We began with a nanobody, modelled against a helical patch of a STAS/SEC14 domain-containing protein from Aquabacterium sp. Every structure and outcome here was computed, and nothing rests on a binding measurement.

The target: MPYTMAFDQEGSYLTVIHTGLVTLDELERGRIEATQRLQDANCLRMMVNLLGKQQELSAFDLYRFNVGNAAALPPLLRVAVLHRPEHRREADYMAELAQRSGINLNVFTQHDLAIEWLLSGQRLSDLPLA

The starting nanobody: QVQLQESGGGLVQPGGSLRLSCAASGSISRFDILGWYRQDPGKGRELVALISNGFPPMYAGSVKGRFTISRDNAKNTVYLEMSSLKPEDTAVYYCNAEVFGRGGYVDDFWGQGTQVTVSS

Predicted starting complex, target first:
Amino acid sequence: MPYTMAFDQEGSYLTVIHTGLVTLDELERGRIEATQRLQDANCLRMMVNLLGKQQELSAFDLYRFNVGNAAALPPLLRVAVLHRPEHRREADYMAELAQRSGINLNVFTQHDLAIEWLLSGQRLSDLPLA
Amino acid sequence: QVQLQESGGGLVQPGGSLRLSCAASGSISRFDILGWYRQDPGKGRELVALISNGFPPMYAGSVKGRFTISRDNAKNTVYLEMSSLKPEDTAVYYCNAEVFGRGGYVDDFWGQGTQVTVSS
């Protein structure tokens, strides 16, 4: 399996880990599986760990991936992306595309900061019902 | 099933212009990404341009500034306006449309291609 995913011990967020030569196809397949697991668990927090990813995706592939994210991700999903420092150009573009689409996504190089941000958002269970 | 038909290819001199059209058998407003690709014999298809809702069009570096992708939803047609054509632009050009389904499944559709030949 080119990626793995599991909830943290308390079930507060889903982590998806990609390693090696990561393709657009792999990211799209991971999105399908992750979306199903998040829905089944009624979870709106996801960490995408890209520290093991060897090469940056092309700008064309990031563009196509983001259009799919806008169409397919749950509307209230909060996403933290953990990336290698040398992949900053990819990460910055990913964040720019997400912002244009209204996707709540931030990029980080440090795991503790990513988790802190991911858990700092307001929980759905804490919101008043409409 | 949606069908895509390209037209507008042909023989043109270097520096010339062509407008490629891609007519869809159904509404193109339902597609998330529309694009043009090109292919030389014996090589893989090369992405030329993409257009989607909410984002600026994107171009391959080799055609940026010379080619313009656009769409007309009322006519269900995607265009590629090509100017300042060079011999290296010679290829079969293919129209592509992508739809993202629930859960992120991707469905895509291809035209049969139109030949562009730039000959000095």

Residues are numbered sequentially along each chain, without an antibody numbering scheme.

The binder's CDR2 lay against the target's A59, F60, Y63 and R64 through L50, S52 and M58, while its F55 reached across Y63 and V67 to L97 and R100. Binder S52 and P56 hydrogen-bonded to target Y63, and framework residues L47 and A60 met target F60. From CDR1, I33 rested on the target's R64 and V67. In CDR3, E98 formed a salt bridge with target R64, F100 covered target V67 and G68, and Y105 touched target I32.

Each mutant was built on, and compared with, the best design so far, which we'll call the incumbent.

## Mutant 1: I33P/M58E/D108V

I33P/M58E/D108V gave a large predicted loss. Binder I33 had lain against target R64 and V67, and M58 against A59, F60 and Y63, while D108 had no stable partner. The mutant could not be placed reliably. Proline may have distorted CDR1, or glutamate may have brought charge into a nonpolar contact, but we could not separate the effects.

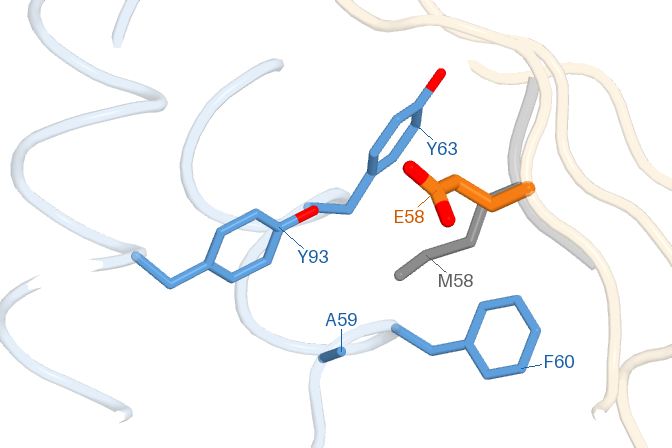
M58E overlaid on the earlier pose near target A59, F60, Y63 and Y93, with the old side chain gray, the new one orange and target residues blue. Dashes in these pictures mark polar contacts in a single prediction; the discussion ignores those that don't recur across predictions.

## Mutant 2: M58V

M58V produced a predicted gain and became the incumbent. Valine kept methionine's contacts with target A59, F60 and Y63. Elsewhere, the binder's Y37 acquired a hydrogen bond to target R64, and its S52 lost one to Y63 while keeping the backbone bond. The shorter side chain may have let the binder settle a little differently.

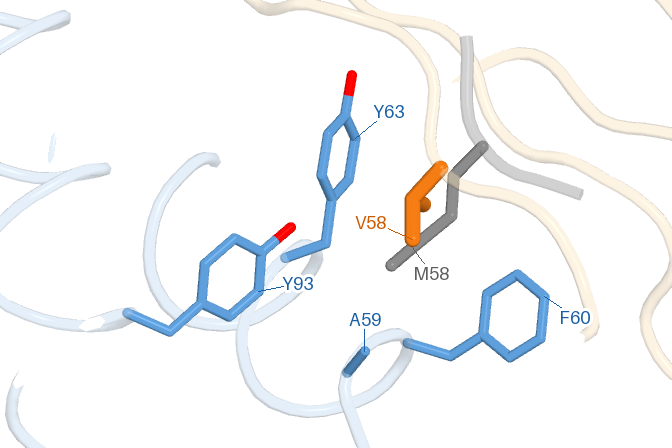
M58V beside target A59, F60, Y63 and Y93.

## Mutant 3: I51Y/S52I/V58K

With I51Y/S52I/V58K, the predicted loss was large. Binder I51 had only grazed target Y63, but S52 had sat right against it, and V58 had met that ring along with A59 and F60. No dependable pose emerged. Crowding at 52 and a buried charge at 58 were both plausible causes, though neither was tested alone.

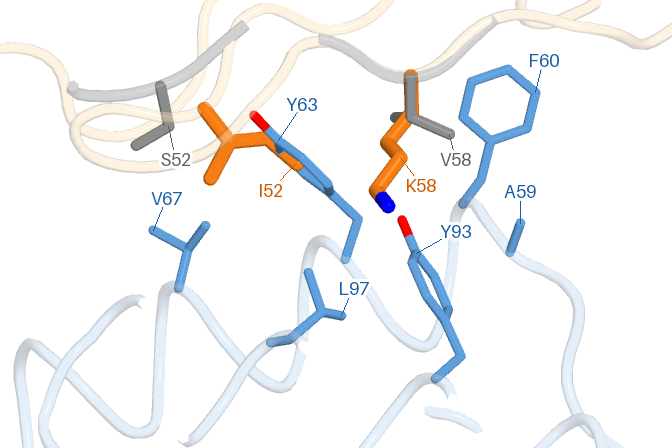
V58K and S52I overlaid on the earlier pose, with target A59, F60, Y63, V67, Y93 and L97.

## Mutant 4: S52M/E98Y/F100Y

S52M/E98Y/F100Y led to a large predicted loss, leaving the binder's position uncertain. The substitutions enlarged the residue next to target Y63, removed the charge that paired with target R64, and added a hydroxyl to the ring lying on target V67, G68 and A71. Any of these could have contributed.

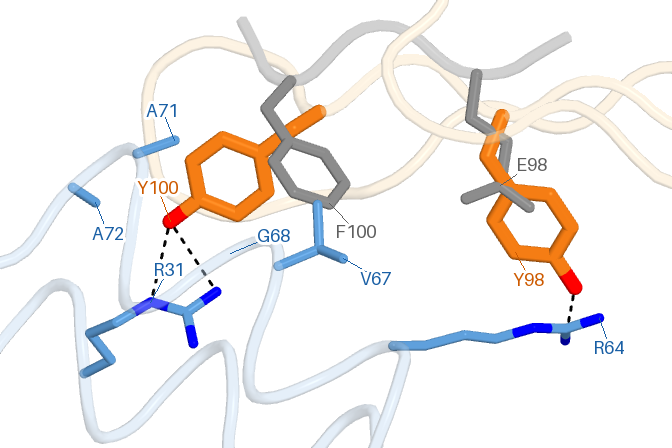
F100Y and E98Y with target R31, R64, V67, G68, A71 and A72.

## Mutant 5: F55Y/V58N/Y59V

For F55Y/V58N/Y59V, we saw a large predicted loss. In the incumbent, F55 had nestled among target Y63, V67, L97 and S101, V58 had covered A59, F60 and Y63, and Y59 had brushed F60. The mutant had no convincing placement. Making positions 55 and 58 more polar may have spoiled largely hydrophobic contacts, although the share of each substitution was unknown.

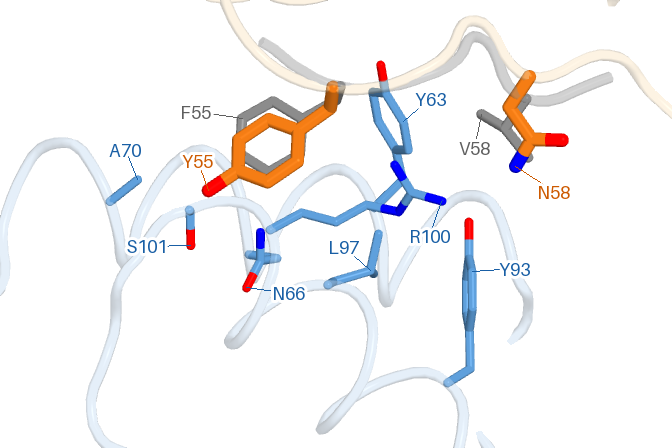
F55Y and V58N overlaid on the earlier pose, with target Y63, N66, A70, Y93, L97, R100 and S101.

## Mutant 6: V58L

V58L left predicted binding essentially unchanged, so valine stayed. Leucine reached the same target residues, A59, F60 and Y63, while the hydrogen bond from binder Y37 to target R64 disappeared. The site apparently accepted either branched hydrocarbon, and that bond alone probably did not account for valine's advantage over methionine.

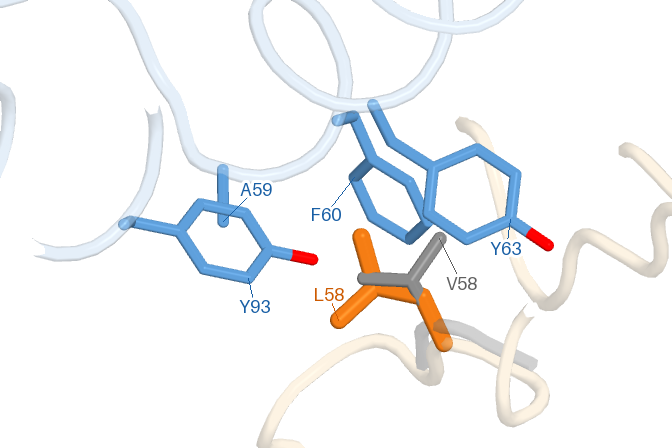
V58L beside target A59, F60, Y63 and Y93.

## Mutant 7: E98Q

E98Q brought a large predicted loss. Glutamate had formed the salt bridge with target R64, and with glutamine there was no trustworthy pose. This comparison was unusually clean: glutamine is about the same size and can still hydrogen-bond, but it is neutral. We inferred that the negative charge itself mattered.

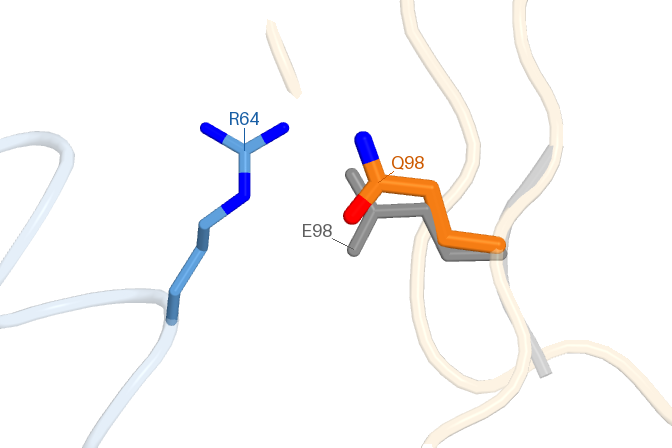
E98Q overlaid on the earlier pose, next to target R64.

## Mutant 8: D32N/F55R/V58A

D32N/F55R/V58A came out as a large predicted loss, without a reliable pose. Binder D32 had only skimmed target V67, whereas F55 and V58 had both lain against target Y63 and its neighbors. Arginine put a charge where a ring had met target V67 and L97, and alanine offered less surface to target F60. Either might have hurt, and D32N could not be cleared.

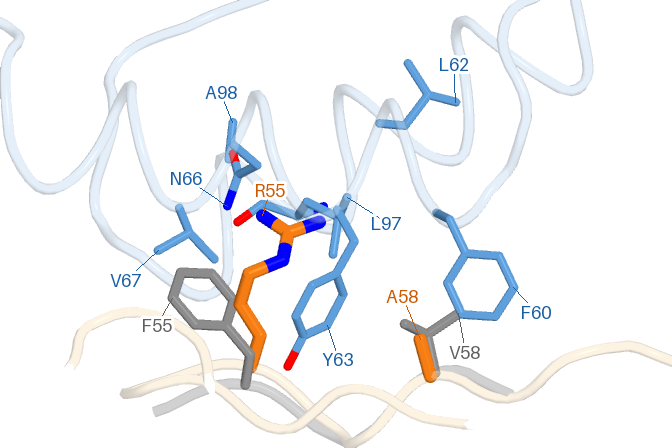
F55R and V58A overlaid on the earlier pose, with target F60, L62, Y63, N66, V67, L97 and A98.

## Mutant 9: L50F/Y59S/E98Y

A large predicted loss followed L50F/Y59S/E98Y. Binder L50 had fitted against target F60, Y63 and R64, and Y59 had just reached F60. The mutant's placement was doubtful. Since E98Y removed the charge facing target R64, as E98Q had, it might have sufficed, so we learned little about phenylalanine at 50.

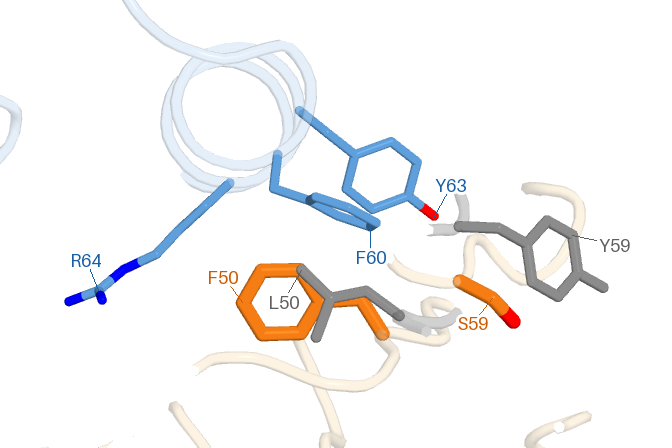
L50F and Y59S with target F60, Y63 and R64.

## Mutant 10: L50R

L50R on its own caused a large predicted loss. Leucine had offered a nonpolar surface to the target's F60 and Y63 rings and to R64, and the arginine mutant could not be placed with confidence. A positive charge there would probably be partly buried, and close to the target's own positive R64.

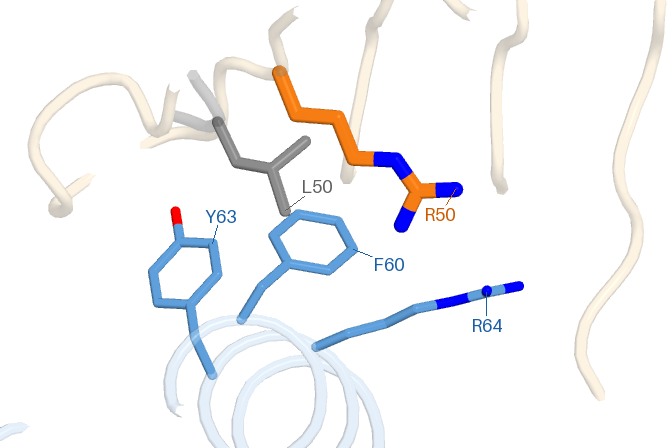
L50R among target F60, Y63 and R64.

## Mutant 11: L50K

The result for L50K was a large predicted loss. Again no credible pose replaced leucine's contacts with target F60, Y63 and R64. Lysine is slimmer than arginine, so the shared outcome suggested a problem with positive charge, or with losing leucine's compact hydrophobic shape.

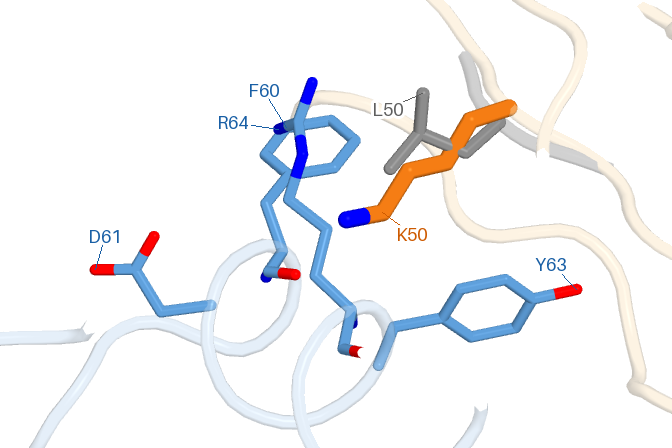
L50K overlaid on the earlier pose, with target F60, D61, Y63 and R64.

## Mutant 12: S52A

S52A yielded a predicted gain and took over as the incumbent. Alanine retained the backbone hydrogen bond and the contact with target Y63, and also reached V67. Binder F55 picked up target N66, and binder G103 made a backbone hydrogen bond to target R31. Serine had lost its other bond to Y63 when M58V came in, so a plain methyl group probably suited these nonpolar surroundings better than a hydroxyl.

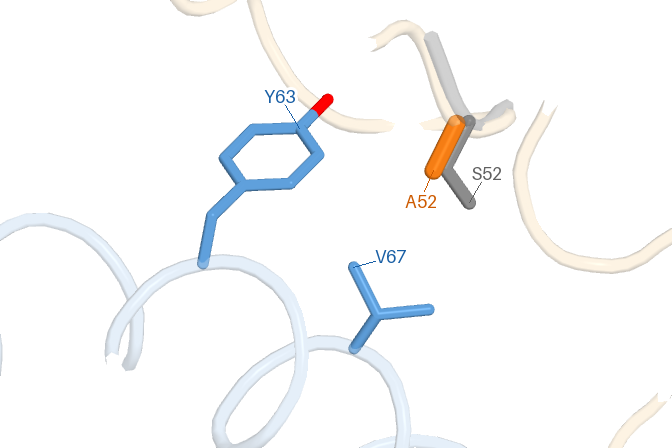
S52A beside target Y63 and V67.

## Mutant 13: F31L/I33L/F55L

F31L/I33L/F55L gave a predicted gain, and all three substitutions passed into the new incumbent. Binder position 31 had no lasting target contact before or after. L33 kept target R64 and V67 and added Y63. L55 kept target Y63 and L97 and met R100, but gave up N66, V67, A70 and S101. The contact from binder A52 to V67 and the bond from binder G103 to R31 also went.

The contacts did not readily explain the gain. The leucines may have fitted better around target Y63, but no single substitution could be credited.

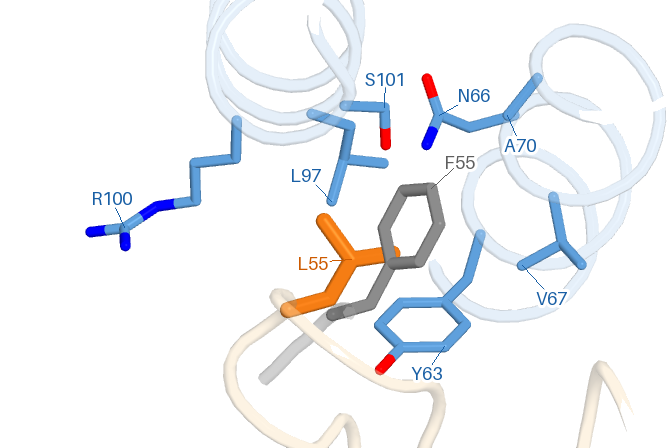
F55L with target Y63, N66, V67, A70, L97, R100 and S101.

## Mutant 14: L55F/P56S/P57N

L55F/P56S/P57N resulted in a large predicted loss and an uncertain pose. Binder L55 had met target Y63, L97 and R100. P56 had made a backbone hydrogen bond to Y63 and leaned on R100, while P57 had grazed Y63. Phenylalanine at 55 had been accommodated in earlier incumbents, so suspicion fell on the loss of the prolines, which may have held CDR2 in shape. That remained an inference.

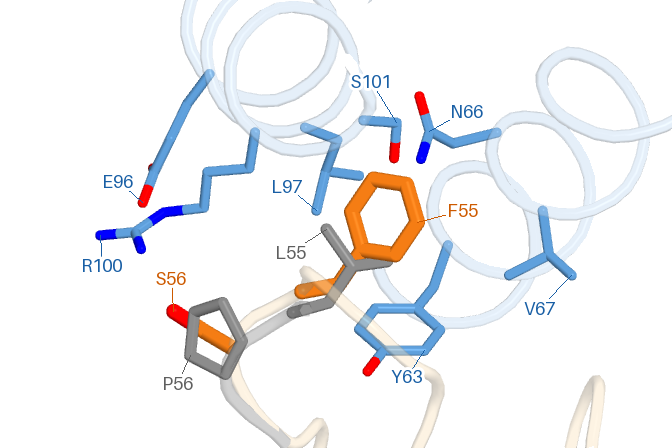
L55F and P56S overlaid on the earlier pose, with target Y63, N66, V67, E96, L97, R100 and S101.

## Mutant 15: L55Y

With L55Y came a large predicted loss. Yet tyrosine kept leucine's contacts with target Y63, L97 and R100, and added hydrogen bonds to N66 and S101, so the contacts alone did not explain it. Since phenylalanine had been tolerated earlier, the hydroxyl was a suspect: taking it out of water may have cost more than its bonds returned.

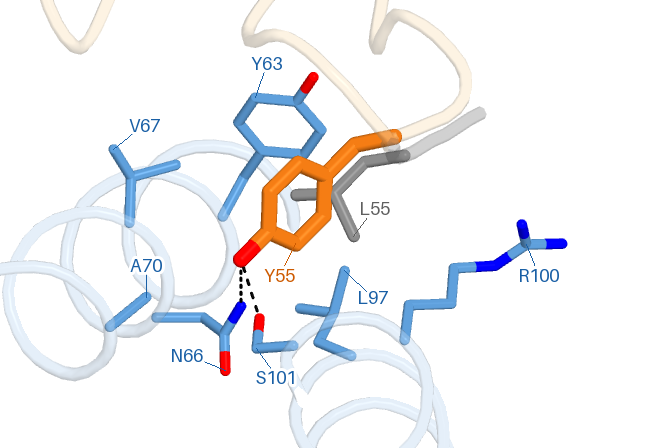
L55Y with target Y63, N66, V67, A70, L97, R100 and S101.

## Mutant 16: G101N

G101N made no appreciable difference to predicted binding and was not kept. Glycine had lightly touched target A71 and A72. Asparagine found no consistent partner, although the neighboring binder F100 gained a contact with A71. This position seemed to lie at the rim, where a polar side chain could remain in water.

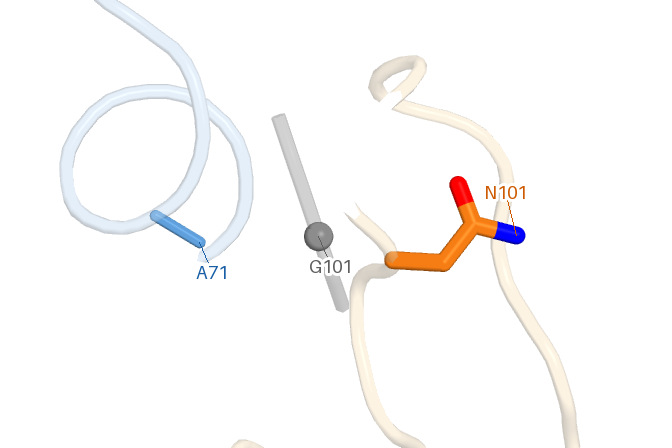
G101N near target A71.

## Mutant 17: G54P

Predicted binding held about level with G54P, and the incumbent stayed. Glycine and proline alike made only a glancing contact with target R100. The loop apparently tolerated proline's restricted backbone here, with no evident benefit.

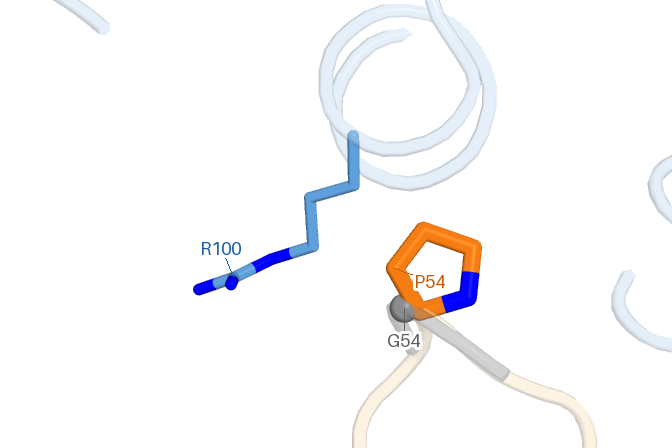
G54P near target R100.

## Where we ended up

The best design overall was mutant 13, carrying F31L/I33L/S52A/F55L/M58V. It showed a large predicted gain over the start, and its interface was modelled with confidence.

Its sequence: QVQLQESGGGLVQPGGSLRLSCAASGSISRLDLLGWYRQDPGKGRELVALIANGLPPVYAGSVKGRFTISRDNAKNTVYLEMSSLKPEDTAVYYCNAEVFGRGGYVDDFWGQGTQVTVSS

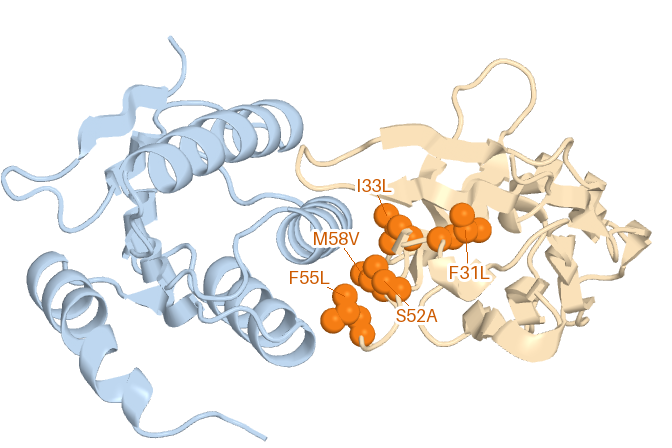
The whole final complex, with the target pale blue, the binder pale orange and the side chains that differ from the start as orange spheres.

So what did this target want? The predictions favored a compact hydrophobic surface against its F60, Y63, R64 and V67. On the binder, that meant leucine at 50, alanine at 52 and valine or leucine at 58, with leucines at 33 and 55 supported as part of a combined change. Binder L47 and A60 bordered target F60, and binder F100 covered V67 and G68, though these were not tested individually.

Among polar contacts, the predictions most clearly favored a negative charge at binder position 98, paired with target R64. The best model also kept a hydrogen bond from binder Y37 to R64, and backbone bonds from binder A52 and P56 to target Y63. Binder positions 54 and 101 each tolerated the substitution tried there.

The predictions argued against neutralizing E98, putting a positive charge at 50, or using tyrosine at 55, even with its extra hydrogen bonds. More tentatively, because the evidence came from combined substitutions, they discouraged bulk at 52, polar or charged side chains at 58, and removing the prolines at 56 and 57.